# Nanobody variants against CzrA

The target is the HTH-type transcriptional repressor CzrA from Anaerococcus.

Target sequence: MEKSFENVSNNDLFDLANLFKVFSDSTRIRILFSLFDYEKNVNTISKELNLSQSAISHQLRYLKDSNLVKSQRDGQAMIYALSDRHVKFIIKLGLEHLYEDR

Starting nanobody (VHH), numbered sequentially along the chain: QVQLVESGGGMVQPGGSLRLSCAASGFTLRLDAMHWVRRAPGKGPEWVSTIKVVNGATYYADSVKGRFTISRDNAKNTLYLQMNSLKPEDTALYYCAKEGDSLDSEKDVLDYWGQGTQVTVSS

Structure prediction before any mutation:
Amino acid sequence: MEKSFENVSNNDLFDLANLFKVFSDSTRIRILFSLFDYEKNVNTISKELNLSQSAISHQLRYLKDSNLVKSQRDGQAMIYALSDRHVKFIIKLGLEHLYEDR
Amino acid sequence: QVQLVESGGGMVQPGGSLRLSCAASGFTLRLDAMHWVRRAPGKGPEWVSTIKVVNGATYYADSVKGRFTISRDNAKNTLYLQMNSLKPEDTALYYCAKEGDSLDSEKDVLDYWGQGTQVTVSS
């Protein structure tokens, strides 16, 4: 992605606001954080977060539709990863900001 | 600015122990995968150990499994490597390292390194 920005439109800011709404849910943030190190299937995420597989699958579908995670087939199961480094970087910066004020 | 400063190296007899420290500044160590890498005289870098972000999972090279333990103290922003049952082949300059944080950084490439701390194992 080129770093050069000519103009930031109001439509761009609207889309950015909608992106941050996806991050505003604690369950979705926990799922994204759980994927920091490597890809995982629903069962693994479910066990780590102590939430049902159906709840995790629902949230993963929403995150995938929002382009925050990607999926691929691994045998009979789907595995999920963060879609790119931007997602990880956004969460890291948010956490670092929160820690700076303590 | 990201800084990594290793310490705790020294000379030790075979079978001895050392604990290496890596003081981190300019980033929150808990939020990054952290690695120990060593460079023996005349050799290229050799991966030693990794501690991951989620659940603190740890990984070791076969040559050090059961003898070395990676850990961290999040309150001190410090990474450790406990080295037990040291052997002459463990003699090396030991570095802590992490991947870059920029959008231009390559995945699985260790962009930040400390200056290293020397470990020498000889009788």
């Amino acid at each position: 992605m080129e770093k050069s920005f000519e103009n930031v439109s109001n439509n761009d800011l609207f889309d950015l606001a909608n992106l941050f709404k996806v991050f505003s849910d604690s369950t979705r943030i926990r799922i994204l954080f759980s994927l920091f190190d490597y890809e995982k299937n629903v069962n693994t995420i479910s066990k780590e977060l102590n939430l049902s597989q159906s709840a995790i699958s629902h949230q993963l579908r929403y995150l995938k539709d929002s382009n925050l995670v990607k999926s691929q087939r691994d045998g009979q199961a789907m595995i999920y990863a963060l879609s790119d480094r931007h997602v990880k970087f956004i969460i890291k910066l948010g956490l670092e900001h929160l820690y700076e004020d303590r | 600015q990201v800084q990594l400063v290793e310490s705790g190296g020294g000379m030790v007899q075979p079978g001895g122990s050392l604990r290496l420290s890596c003081a981190a500044s300019g980033f929150t160590l808990r939020l990054d995968a952290m690695h120990w890498v060593r460079r023996a005289p005349g050799k290229g870098p050799e991966w030693v150990s990794t501690i991951k972000v989620v659940n603190g999972a740890t990984y070791y090279a076969d040559s050090v499994k059961g003898r070395f333990t990676i850990s961290r103290d999040n309150a001190k922003n410090t990474l450790y490597l406990q080295m037990n049952s040291l052997k002459p082949e463990d003699t090396a300059l030991y570095y802590c390292a992490k991947e870059g944080d920029s959008l231009d950084s390559e995945k699985d490439v260790l962009d930040y390194w400390g200056q290293g701390t020397q470990v020498t194992v000889s009788s």

All structures and binding outcomes described here are computed predictions, not measurements.

## Round 1: S105Q

S105Q, in CDR3 of the binder, leaves predicted affinity about where it was. Serine only grazes target R85, and the longer glutamine does no more. Binder S102 gains a backbone hydrogen bond to R85, with no evident benefit. The starting sequence remains the working design.

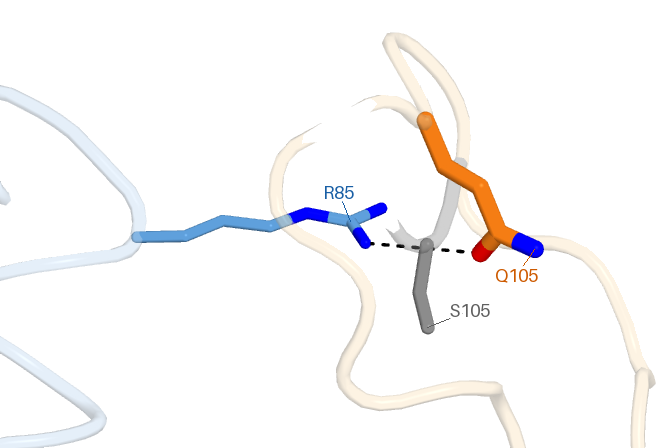
S105Q beside target R85, with the old side chain in gray, the new one in orange and the target in blue. Only one of the repeated predictions is pictured each time, with dashes for its possible hydrogen bonds; the text goes by what most predictions agree on, which may be fewer bonds.

## Round 2: T28F/R30Q/L103P

T28F/R30Q/L103P combines two CDR1 mutations with one in CDR3 and comes out ahead in the prediction. Binder T28 rests against E96 and Y99 on a target helix, and the larger phenylalanine extends that contact to E100. Where binder R30 only skims target F33, Q30 lies against target Y99, as binder L31 now does too.

In CDR3, proline keeps leucine's contact with target H86 and adds F89, while a backbone hydrogen bond to target R85 passes from binder G100 to S102. Fuller packing around the target's aromatic rings plausibly explains the gain, though no single mutation can take the credit. All three enter the working design.

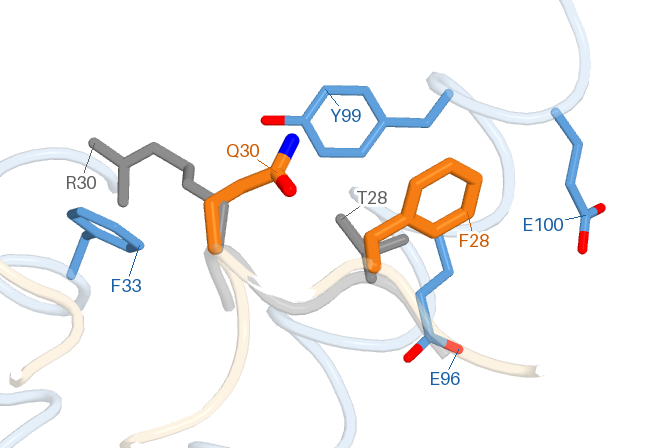
T28F and R30Q with target F33, E96, Y99 and E100.

## Round 3: K52G

With K52G in CDR2, computed binding holds roughly steady. Lysine lies against target D37, whereas glycine hardly reaches it, and binder S102 loses its backbone hydrogen bond to target R85. Despite having an acidic neighbor, the lysine side chain seems to contribute little overall. The working design is unchanged.

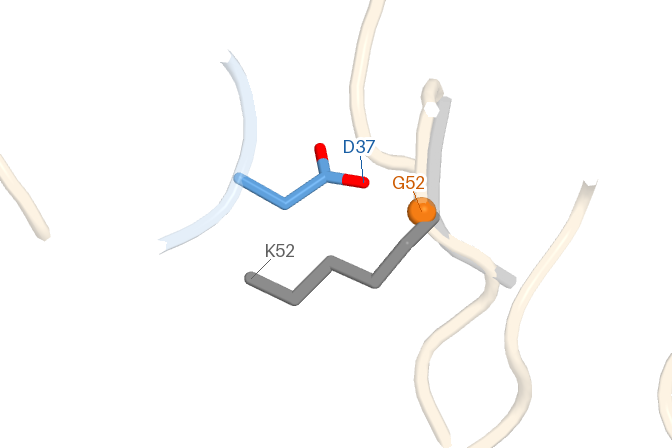
K52G beside target D37.

## Round 4: F28Y/K98D/P103W

F28Y/K98D/P103W alters CDR1 and CDR3, and predicted affinity falls sharply. In the working design, F28 covers target E96, Y99 and E100, K98 sits near the like-charged target K92, and P103 meets target H86 and F89. The variant cannot be placed reliably on the target, so its contacts are unknown.

Aspartate might be expected to relieve repulsion from K92, but any such benefit is not apparent here. The bulky tryptophan may not fit, or either CDR3 mutation may reshape the loop; this round cannot separate the causes. None of the mutations is kept.

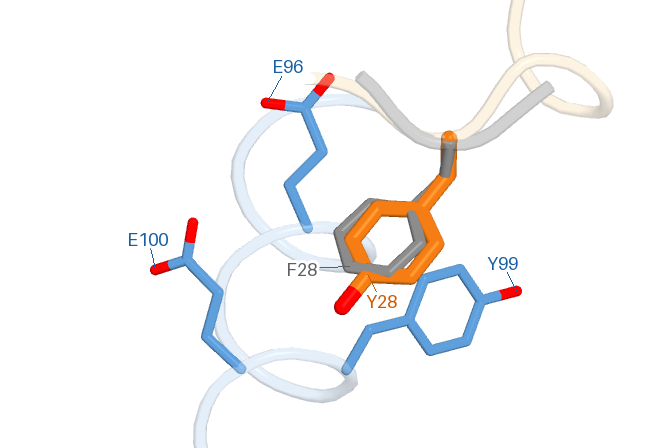
F28Y with target E96, Y99 and E100.

## Round 5: K52H

The CDR2 mutation K52H is predicted to stabilize the complex. Histidine preserves lysine's contact with target D37 and also meets Y38 in the same loop. Elsewhere, binder V54 stops packing against D37, and a backbone hydrogen bond to target R85 returns from binder S102 to G100.

Since removing the lysine side chain makes little difference in round 3, the gain probably comes from setting a ring against Y38 more than from shedding a positive charge. H52 joins the working design.

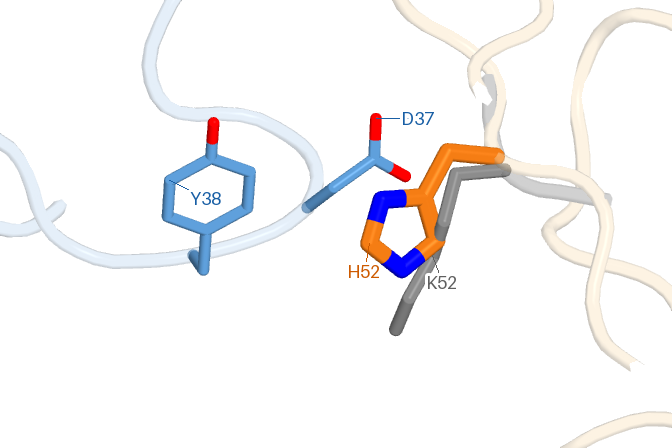
K52H with target D37 and Y38.

## Round 6: D101I

D101I, in CDR3, sends computed binding far down. Binder D101 forms a salt bridge with target K92, and with isoleucine in its place no dependable bound arrangement emerges. A hydrocarbon side chain cannot pair with lysine's charge, which suggests that the salt bridge helps to anchor CDR3. The working design keeps D101.

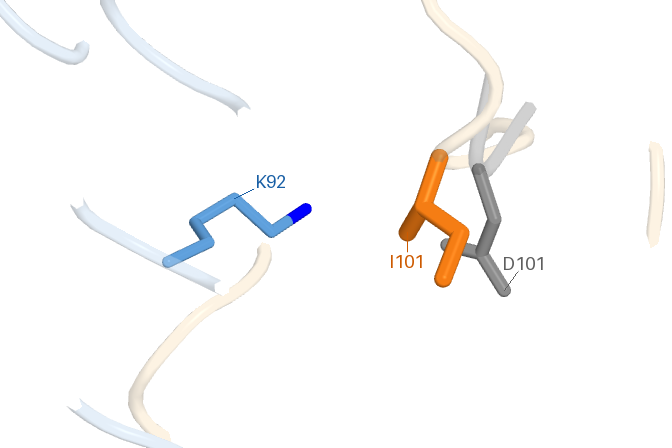
D101I beside target K92.

## Round 7: F28Y

F28Y alone, in CDR1, comes out about level with the working design in the prediction. Tyrosine still lies against target E96 and Y99 but gives up E100, so that outer contact appears dispensable. This also points to the CDR3 mutations as the likelier cause of the loss in round 4. F28 stays in place.

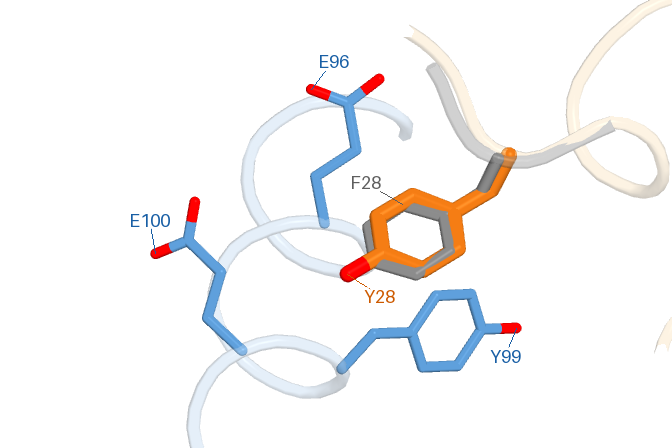
F28Y with target E96, Y99 and E100.

## Round 8: F28Y/Q30R/S105A

F28Y/Q30R/S105A, spanning CDR1 and CDR3, comes out behind in the prediction. Binder Y28 again touches target E96 and Y99 without reaching E100. Arginine meets Y99 as glutamine does, and alanine retains the backbone hydrogen bond that S105 makes to target R85 in the working design.

These nearly unchanged contacts do not explain the decline. F28Y is neutral by itself, so the restored arginine, the missing serine hydroxyl or the combination may be responsible. The variant is set aside.

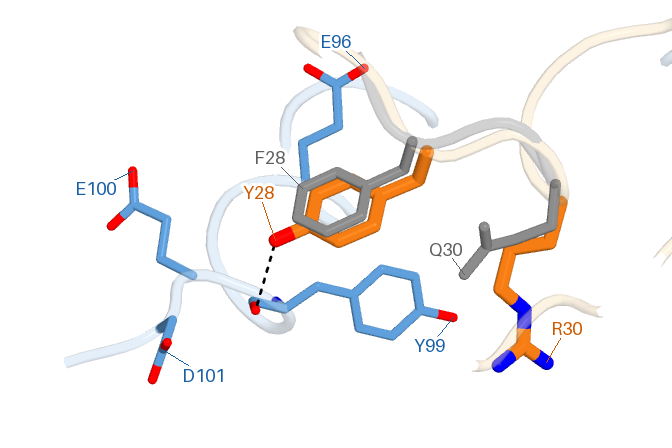
F28Y and Q30R with the target's E96, Y99, E100 and D101.

## Round 9: V53N/V54R/D101Q

V53N/V54R/D101Q, in CDR2 and CDR3, is predicted to destabilize the complex severely. In the working design, V53 sits against target F33 and F36, V54 sits against target F33 and S34, and both make backbone hydrogen bonds to target D37. The variant has no trustworthy modelled position for comparison.

Asparagine and arginine bring polar groups to a largely nonpolar patch, while glutamine removes the charge that pairs binder D101 with target K92. Any of these could be costly, and their effects are not separated here. The working design stays as it is.

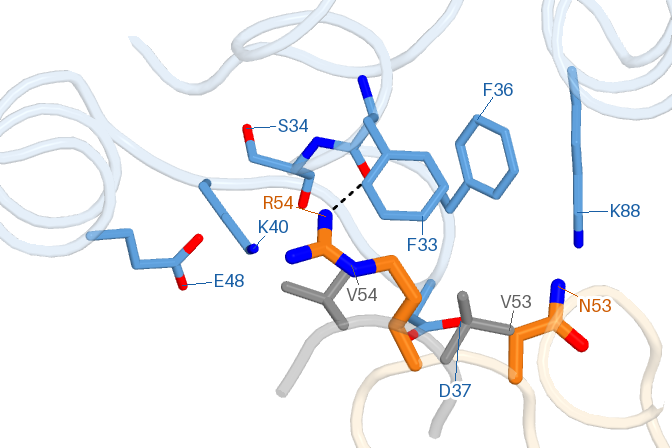
V53N and V54R with target F33, S34, F36, D37, K40, E48 and K88.

## Round 10: D101Y

With D101Y in CDR3, predicted affinity falls steeply. The salt bridge to target K92 disappears, and tyrosine makes only glancing contact with target R85. The losses spread through the binder: Q30 leaves target Y99, P103 leaves target F89, and S105 loses its backbone hydrogen bond to R85.

Together with D101I, this suggests that the small acidic side chain helps set how the whole binder sits, a role that neither an aliphatic nor an aromatic replacement fills. D101 is retained.

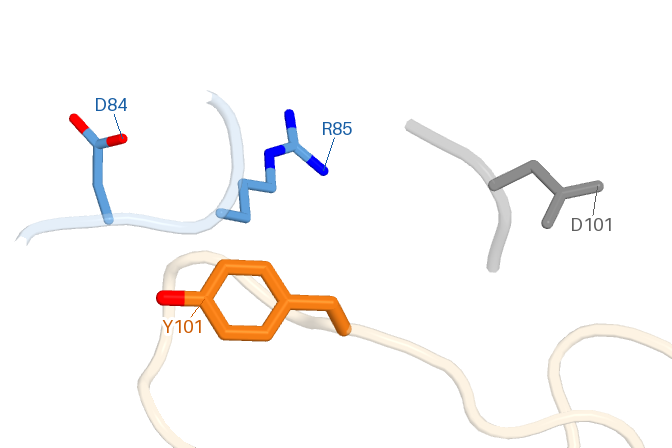
D101Y with target D84 and R85, showing the old binder laid onto the new pose.

## Round 11: Y59F

Y59F, in CDR2, makes no appreciable difference to computed binding. Binder Y59 only brushes target Y38, and phenylalanine has no persistent contact with the target. The position appears peripheral enough that its hydroxyl matters little. The working design keeps Y59.

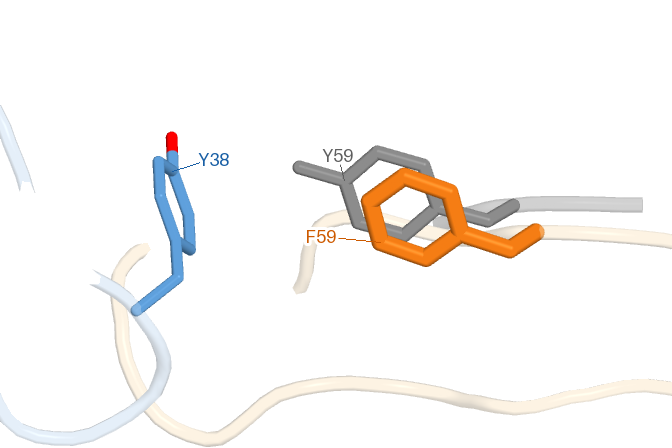
Y59F beside target Y38.

## Round 12: V54I

V54I, in CDR2, comes out far behind in the prediction. Like valine, isoleucine rests on target F33 and S34 and makes a backbone hydrogen bond to target D37, so the contacts do not account for the loss. One possibility is that the site is too snug to take an extra carbon without strain. The mutation is not carried forward.

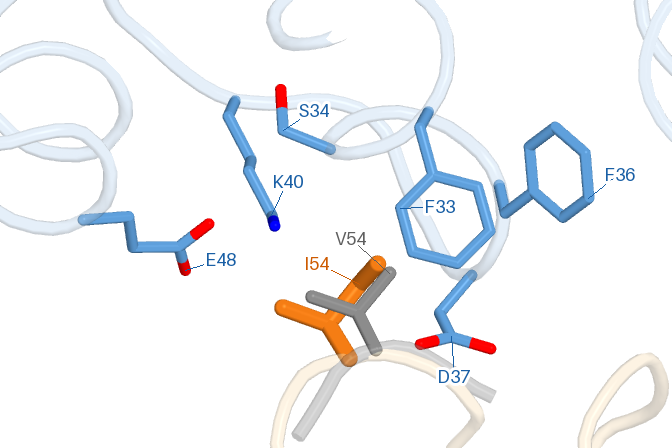
V54I with target F33, S34, F36, D37, K40 and E48.

## Round 13: V53H

When CDR2 carries V53H, computed binding goes down sharply. Valine fits against target F33 and F36 while its backbone bonds to target D37, but the histidine variant finds no convincing placement. A larger, more polar ring may suit the two phenylalanines poorly and push the backbone away from D37. V53 remains in the working design.

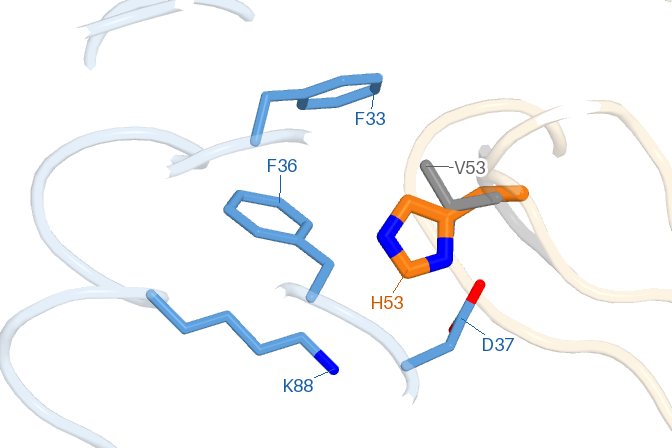
V53H with target F33, F36, D37 and K88.

## Round 14: V53Y

V53Y, at the same CDR2 position, is predicted to destabilize the complex greatly. The bound structure is too uncertain to show what replaces valine's contacts with target F33, F36 and D37. Tyrosine could in principle stack with phenylalanine, but this result and V53H suggest that the site favors a compact, nonpolar side chain. The working design is unchanged.

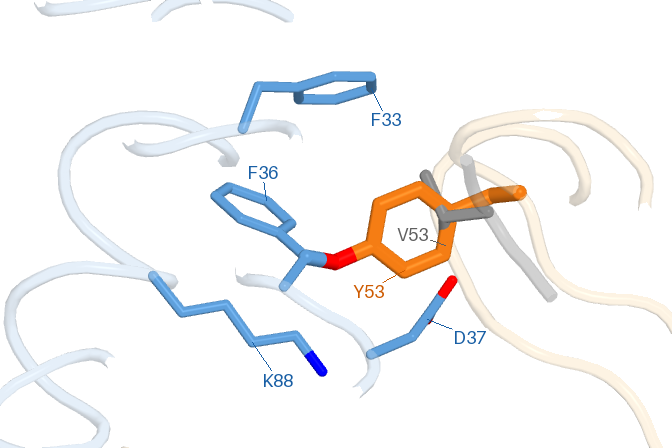
V53Y with target F33, F36, D37 and K88.

## Round 15: F28M

With F28M in CDR1, predicted affinity falls. Methionine holds on to target E96 and Y99 but not E100, and binder Q30 loses its contact with Y99. Tyrosine also misses E100 at no clear cost, so that is unlikely to be the cause. A flat, rigid ring may support this part of CDR1 better than a flexible chain does. F28 is kept.

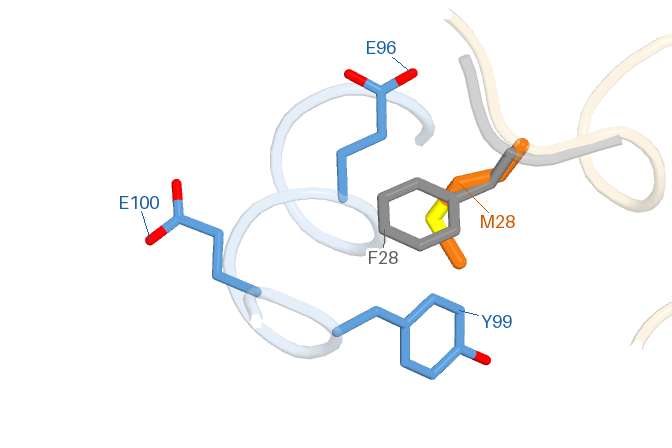
F28M with target E96, Y99 and E100.

## Round 16: D104Y

With D104Y in CDR3, predicted affinity rises. The aspartate has no lasting contact with the target, whereas tyrosine both lies against target H86 and forms a hydrogen bond with it. Binder P103 also gains contact with target R85. The longer aromatic side chain seems to bring an idle position into the interface, supplying a packing surface and a polar partner at once. Y104 enters the working design.

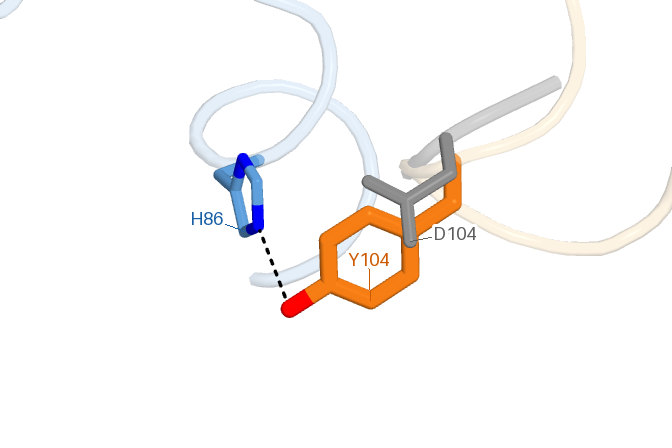
D104Y beside target H86.

## Round 17: V54I

V54I in CDR2, now made alongside Y104, comes out behind in the prediction. Isoleucine keeps valine's contacts with target F33 and S34 and its backbone hydrogen bond to D37, and it also reaches target F36. The setback is smaller than in round 12, and again no lost contact explains it. Crowding remains a plausible reading of both results. The working design keeps V54.

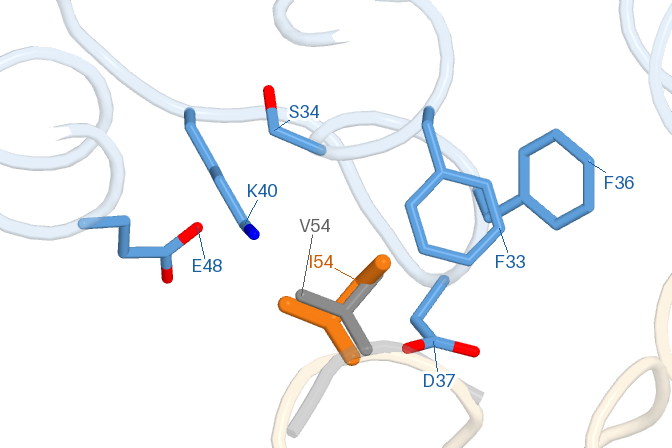
V54I with target F33, S34, F36, D37, K40 and E48.

## The resulting design and what CzrA favors

The best design overall is the working design from round 16, which carries T28F/R30Q/K52H/L103P/D104Y. It comes out far ahead of the start in the prediction, and its interface is modelled with moderate confidence.

Final sequence: QVQLVESGGGMVQPGGSLRLSCAASGFFLQLDAMHWVRRAPGKGPEWVSTIHVVNGATYYADSVKGRFTISRDNAKNTLYLQMNSLKPEDTALYYCAKEGDSPYSEKDVLDYWGQGTQVTVSS

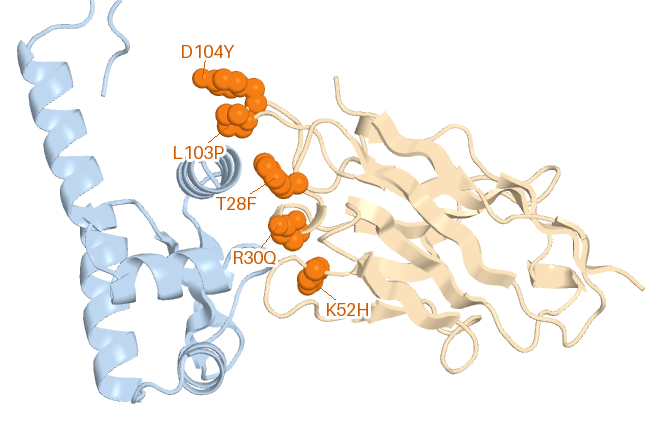
The whole final complex, with the target in pale blue, the binder in pale orange and side chains that differ from the start as orange spheres.

Around target F33, S34 and F36, the predictions favor compact, nonpolar valines at binder positions 53 and 54, with their backbones hydrogen bonded to target D37. Beside them, histidine at position 52 is preferred to lysine or glycine, probably because it reaches target Y38.

Along the target's helical stretch from R85 to E100, the predictions favor paired charges flanked by ring packing. Binder D101 and D32 form salt bridges with target K92, and binder E99 forms one with target R85, although only D101 is tested by mutation. At one end, binder P103 and Y104 cover target H86, while G100 and S105 hydrogen bond to R85. At the other, phenylalanine or tyrosine at binder position 28 lies on target E96 and Y99, with binder Q30 and L31 alongside. Support for Q30 and P103 comes only from combined mutations.

The changes to avoid, by these predictions, are uncharged replacements for binder D101, large or polar side chains at position 53, even the small step to isoleucine at 54, and a flexible chain in place of the ring at 28. The favored approach is to preserve the valine pair and the salt bridges while adding ring contacts next to them, as at positions 52 and 104.